Nanobody substitutions against an Hpt domain

The surface covered by this nanobody was a group of helices, with an adjoining strand and loops, on an Hpt domain-containing protein from Pseudodesulfovibrio indicus. All structures and changes in binding described here were predicted by computation, and none was observed in an experiment.

Target sequence: MPRIPVTVDPELEPIMARYLDLRRQELIALKAALDKEDYDSVIEFGHTLKGNGSSYGFPRLSELGRELEGAGAARDRDAAIELAGEVGYFLDNVDITFG

Starting nanobody: QVQLVESGGGLVQAGDSLRVSCAGSGFTFSIYLMGWFRQAPGKEREFVASIIPNGDPLYADSVRGRFTISRDNAESMMYLQMNSLKPEDTAVYYCAAILYTRRAGGGTLKIGYWGQGTQVTVSS

Computed backbone of the complex, before any changes:
């Protein structure tokens, strides 16, 4: 997965840390929703991630959110599981430079 | 000319509520991640709350549950409702406009504009 480096104003570090931590918590809830085949929750997660990713400097998360929303609407469990994995990988491997 | 103008600061007692406002002009307010920061005397400026264009908020732990951020994109306004105020909330409160820009070789997230600040003083 190609990474796009993000240069962030140092005063925004607490915002970035809080944003990413919330997404990690939400990902845990998404995986639980997938176990229950709760696609309304998958759609909601996808929609929210689509809406906030680019604003915090992570356009890849917005793209993944859009794809998750679509997978949820289609009730496509295999696609949603794969996309949730991609979100997890991204969150574990973000590449931020403060400057 | 871009301006961010804070208002609504004042002197209140611990436990009181106060609402501060930020008016934006000279830029497309609705596309910015907007934020509140504060600076107490002798301390570094610190993050308080932020809000993205669609209204989804984010809070520093020290204010979560007590403060509520909101925005009105049609009026180019941002608000911070501060409840259960404590003496440690005493600070100059600044609004900021934050923009992500994508360029060749990567992206940048930076504070593009600052307001001049409004003083909030909480006495015991």

Residues are numbered sequentially along each chain, not by an antibody scheme. In each round, a script made substitutions in the nanobody's binding loops (CDRs), and the variant was compared with the template, the best design up to that point.

Round 1. In CDR2, Ser50 to Asn was paired with Leu58 to Arg. Ser50 had hydrogen-bonded to the target's Tyr56, and Leu58 had rested against its Ile15, Arg18, Tyr19 and Tyr56. The variant was predicted to bind far worse and was dropped. It could not be placed reliably on the target. A positive charge beside the target's Arg18 may have been unfavorable, as may a larger side chain at position 50.

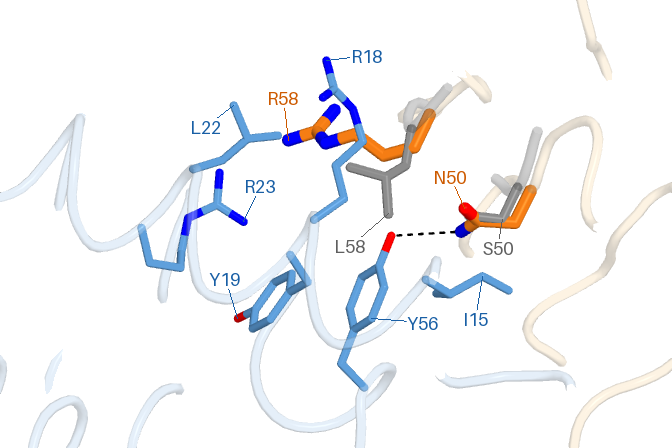
Leu58 to Arg and Ser50 to Asn near target Ile15, Arg18, Tyr19 and Tyr56, with old side chains gray, new ones orange and target residues blue. The close-ups each come from a single predicted structure, whose polar contacts are dashed; the description keeps to bonds found in a majority of the models.

Round 2. Ile52 to Lys in CDR2 came with Tyr100 to Thr in CDR3. The isoleucine had contacted the target's Asn52, Ser55 and Tyr56, and the tyrosine its Gly57. A large predicted loss ruled the pair out. The binding geometry was left uncertain, so the cause could have been a charge in an uncharged patch, the missing aromatic ring, or both.

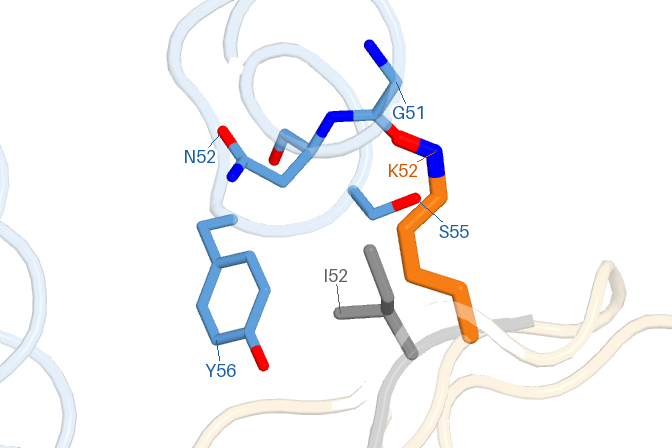
Ile52 to Lys beside target Asn52, Ser55 and Tyr56.

Round 3. Thr108 to Arg changed a CDR3 residue that had only grazed the target's Thr7. Predicted binding stayed about level, and the template was retained. The arginine lay against the target's Thr7, formed a salt bridge with its Asp9 and hydrogen-bonded to its Gly99 backbone, while the nanobody's Ile111 lost contact with Asp9. Exposed polar bonds compete with water, which may explain the lack of benefit.

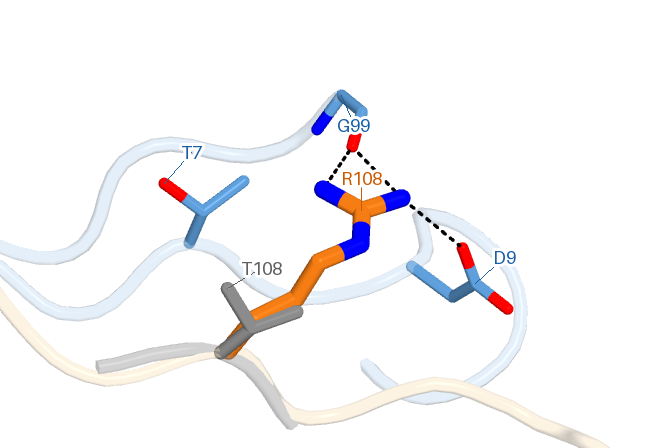
Thr108 to Arg with target Thr7, Asp9 and Gly99.

Round 4. Pro53 to Gln replaced a CDR2 residue in marginal contact with the target's Ser55. This variant was predicted to bind better and became the template. The glutamine hydrogen-bonded to Ser55, probably because its amide offered the hydroxyl a partner that the proline ring could not.

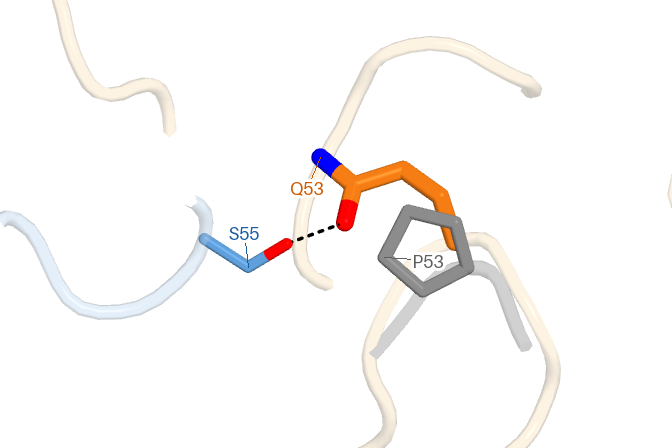
Pro53 to Gln beside target Ser55.

Round 5. Gly105 to Tyr and Leu109 to Phe were made together in CDR3. Gly105 had brushed the target's Pro5. Leu109 had formed backbone hydrogen bonds with the target's Thr7 and Asp9, with its side chain against Val8, Leu12, Met16 and Tyr56. The pair was predicted to diminish binding and was discarded. Both positions kept their contacts, but the nanobody's Ser50 lost its hydrogen bond to target Tyr56. The bulkier phenylalanine may have disturbed that tyrosine, although an effect of Tyr105 could not be excluded.

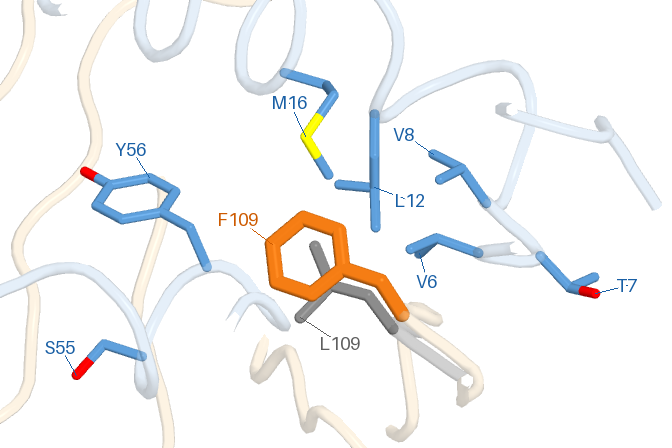
Leu109 to Phe among target Val8, Leu12, Met16 and Tyr56.

Round 6. Ile52 to Val trimmed one carbon from the CDR2 side chain lying against the target's Asn52, Ser55 and Tyr56. The result was a predicted gain, and Val52 joined Gln53 in the template. Valine touched the same three residues, so the contacts did not explain the improvement. A smaller hydrophobic group may simply have fitted more comfortably.

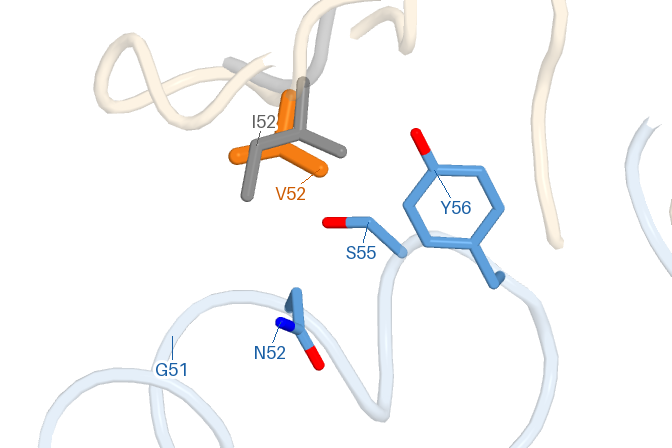
Ile52 to Val against target Asn52, Ser55 and Tyr56.

Round 7. Leu109 to Pro altered the CDR3 residue that paired with the target's backbone at Thr7 and Asp9 and filled the hydrophobic patch alongside. The variant was expected to be a much weaker binder and was set aside. Proline touched only target Leu12 and Gly57, and both backbone bonds disappeared. So did the backbone bonds from the nanobody's Gly107 to target Pro5 and Thr7, and the contact of its Tyr100 with target Val6. Lacking a backbone NH, proline probably broke up the strand pairing.

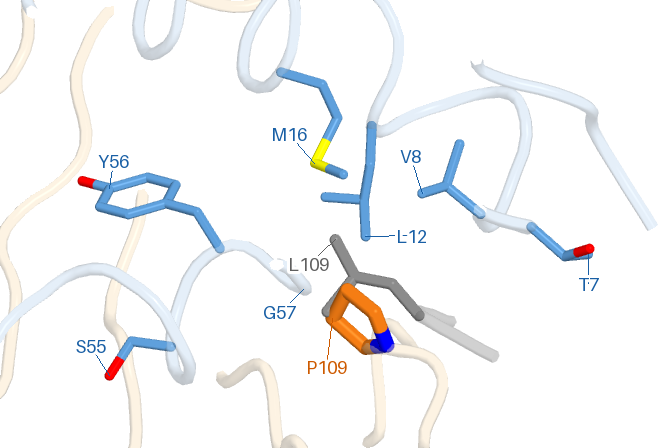
Leu109 to Pro near target Thr7, Val8, Leu12 and Gly57.

Round 8. Gly105 to Lys accompanied Leu109 to Asn, changing the light contact with target Pro5 and the hydrophobic contact with target Val8, Leu12, Met16 and Tyr56. A large predicted loss left the template in place. Lys105 still only skimmed Pro5. Asn109 preserved the backbone bonds but packed against Val8 alone, and the nanobody's Ile111 came away from target Asp9. A polar amide in a hydrophobic patch was the likelier cause, though it was not tested alone.

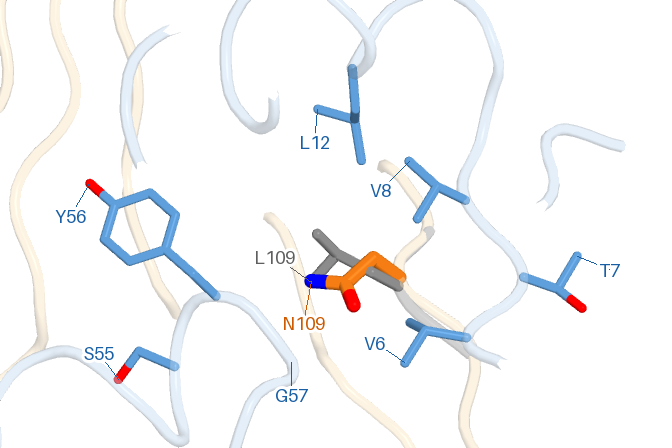
Leu109 to Asn near target Thr7, Val8, Leu12 and Tyr56.

Round 9. Tyr100 to Lys replaced the CDR3 ring that, in this template, lay across the target's Val6, Gly57 and Pro59. The substitution was predicted to diminish binding sharply and was not kept. Lysine instead contacted target Ser54 and Ser55, hydrogen-bonding to the former. Three other nanobody contacts went too: Gly107 with target Pro5, Leu109 with Val8, and Ile111 with Asp9. The ring had apparently helped to seat the rest of the loop.

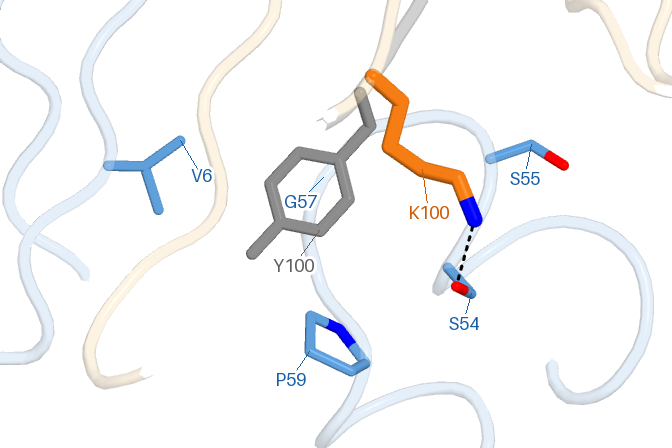
Tyr100 to Lys with target Val6, Ser54, Ser55, Gly57 and Pro59.

Round 10. Asp56 to Ala changed a CDR2 residue that hydrogen-bonded to the target's Asn52. The variant was predicted to bind worse, so aspartate stayed. Alanine made no lasting contact with the target, suggesting that the bond between carboxylate and amide had been useful.

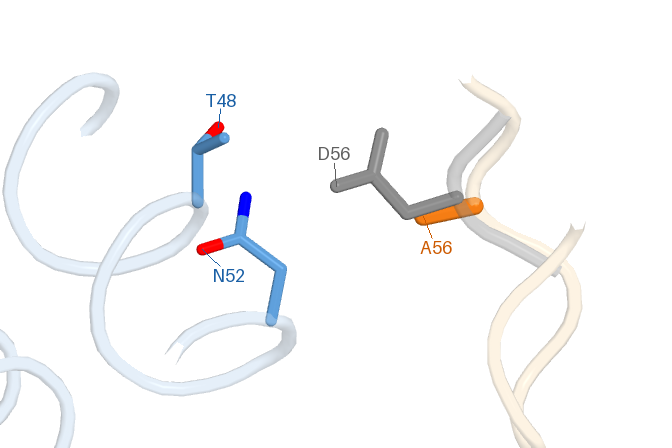
Asp56 to Ala near target Thr48 and Asn52.

Round 11. Lys110 to Arg and Gly112 to Asp were combined in CDR3. The lysine had lightly touched the target's Asp9, Leu12 and Gly99, while the glycine had no regular partner. Together they were predicted to boost binding, and both entered the template. Arg110 hydrogen-bonded to the backbone of target Gly99, and Asp112 made no persistent contact. The new bond might have helped, but so might an indirect effect of Asp112 on the loop.

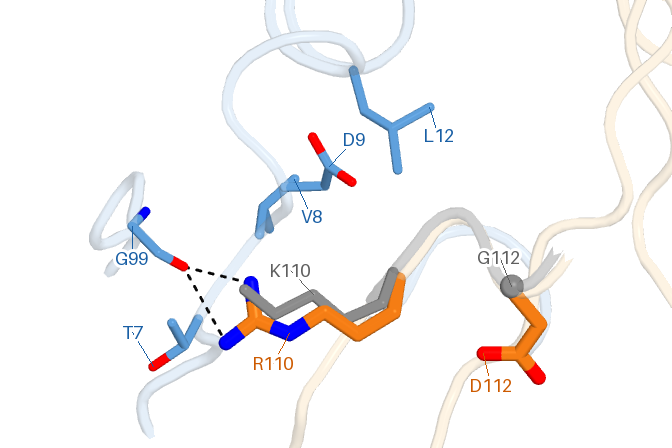
Lys110 to Arg and Gly112 to Asp near target Asp9, Leu12 and Gly99.

Round 12. Tyr100 to Leu put an aliphatic side chain in place of the ring covering target Val6, Gly57 and Pro59. The variant was expected to be a weaker binder and was rejected. Leucine held on to Gly57 and Pro59 but no longer reached Val6. Its hydrophobicity probably made it a better stand-in than lysine, yet it lacked the ring's broad, flat face.

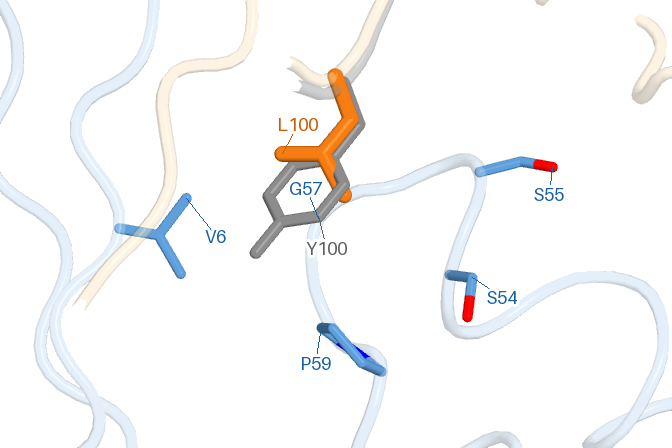
Tyr100 to Leu with target Val6, Gly57 and Pro59.

Round 13. Arg102 to Gly was combined with Arg110 to Lys, both in CDR3. Arg102 had made only glancing contact with the target's Ser54 and Pro59, and Arg110 had bonded to its Gly99. Binding was predicted to be about the same, and the template stood. Gly102 had no stable partner, and Lys110 merely grazed target Asp9 and Leu12. Unless the two effects canceled, neither arginine was essential, which weakened the case for the Gly99 bond as the source of the predicted gain in round 11.

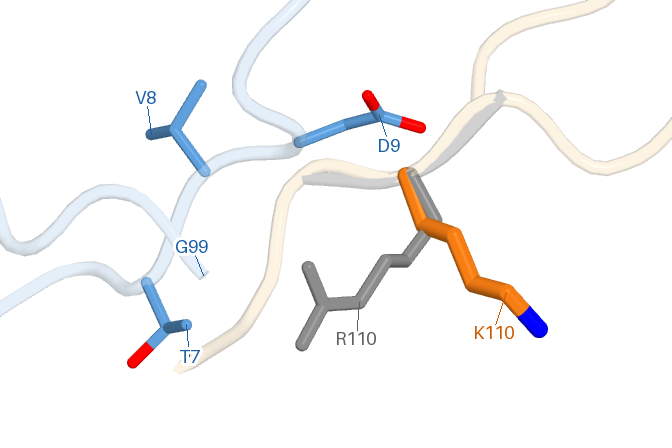
Arg110 to Lys near target Asp9 and Gly99.

Round 14. Arg110 to Ile changed the same CDR3 partner of target Gly99, this time alone. The variant was predicted to bind far worse and was abandoned. No dependable model of the complex emerged. Since lysine had been tolerated without the Gly99 bond, the position may have needed a flexible, positive side chain near the target's acidic Asp9, or been unable to accommodate a branched hydrophobic one.

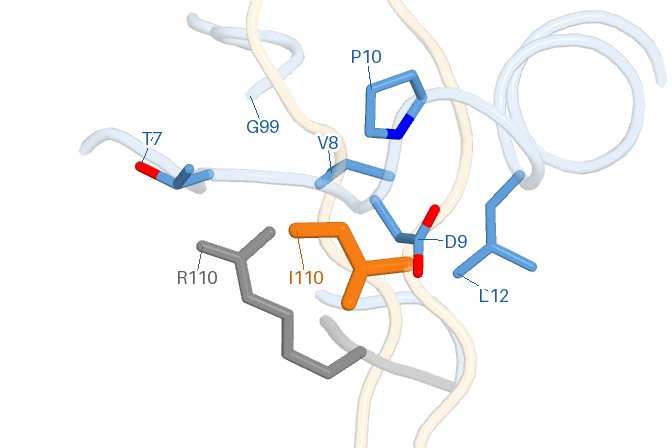
Arg110 to Ile, laid onto the earlier design's pose, near target Asp9, Leu12 and Gly99.

Round 15. Tyr59 to Phe in CDR2 came with Leu109 to Val in CDR3. Tyr59 had hydrogen-bonded through its backbone to target Arg18, while Leu109 had joined the target's strand and hydrophobic patch. There was no appreciable predicted change, and neither was adopted. Phe59 kept its bond, which needed no hydroxyl. Val109 kept the backbone pairing and the contacts with target Val8, Leu12 and Met16, though not Tyr56, and the nanobody's Tyr100 lost target Val6. A smaller aliphatic residue seemed adequate, and the Val6 contact alone was probably not what had set tyrosine apart in round 12.

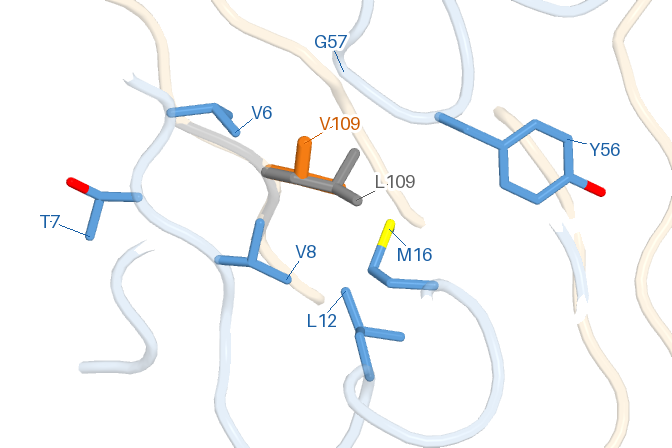
Leu109 to Val among target Val8, Leu12, Met16 and Tyr56.

Round 16. Asn54 to Thr changed a CDR2 residue that scarcely reached the target's Gly51. The variant was predicted to bind about equally well, and the template was unchanged. Threonine made the same faint contact, consistent with a position at the edge of the interface.

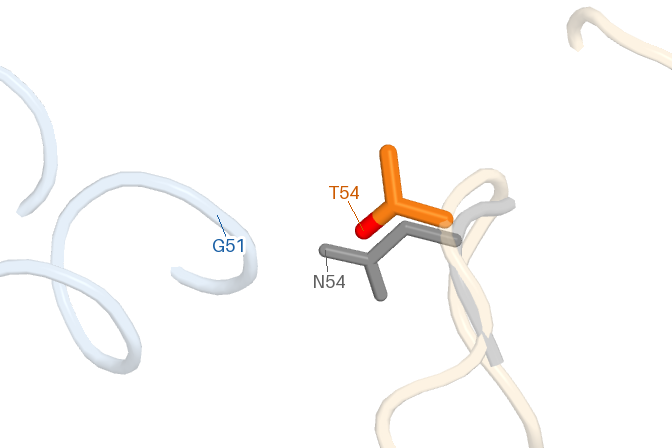
Asn54 to Thr near target Gly51.

The best design was the template from round 11, carrying Ile52 to Val, Pro53 to Gln, Lys110 to Arg and Gly112 to Asp. It was predicted to bind far better than the starting nanobody, and its interface was modelled with confidence.

Final nanobody: QVQLVESGGGLVQAGDSLRVSCAGSGFTFSIYLMGWFRQAPGKEREFVASIVQNGDPLYADSVRGRFTISRDNAESMMYLQMNSLKPEDTAVYYCAAILYTRRAGGGTLRIDYWGQGTQVTVSS

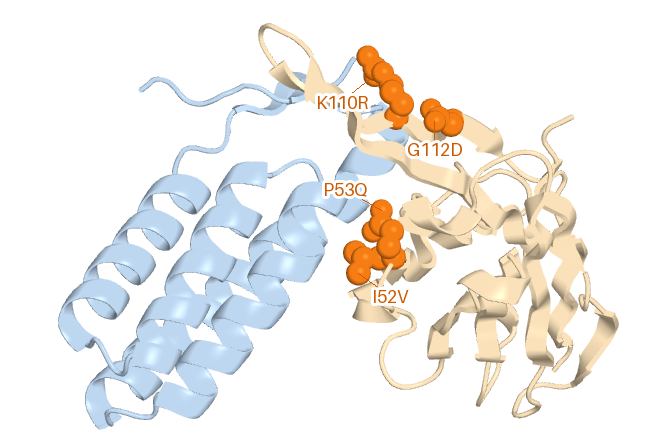
The final complex, with the target pale blue, the nanobody pale orange and side chains that differ from the start as orange spheres.

The predictions favored a CDR3 that paired its backbone, at positions 107 and 109, with the target's Pro5, Thr7 and Asp9. They favored leucine or valine at 109 against target Val8, Leu12 and Met16, tyrosine at 100 over target Gly57 and Pro59, and arginine or lysine at 110. In CDR2, they preferred a compact valine at 52 against target Tyr56, glutamine at 53 to bond with target Ser55, and aspartate at 56 to bond with target Asn52. Ser50 and Leu58, replaced only together, also engaged target Tyr56. Salt bridges from framework Arg45 and Asp61 to target Glu11 and Arg18 were present in the first and final designs but went untested.

The substitutions to avoid, by these predictions, were proline at 109, lysine or leucine at 100, alanine at 56 and isoleucine at 110. Paired substitutions also cautioned, less firmly, against positive charges at 52 and 58, asparagine at 50, threonine at 100, and a polar or aromatic side chain at 109.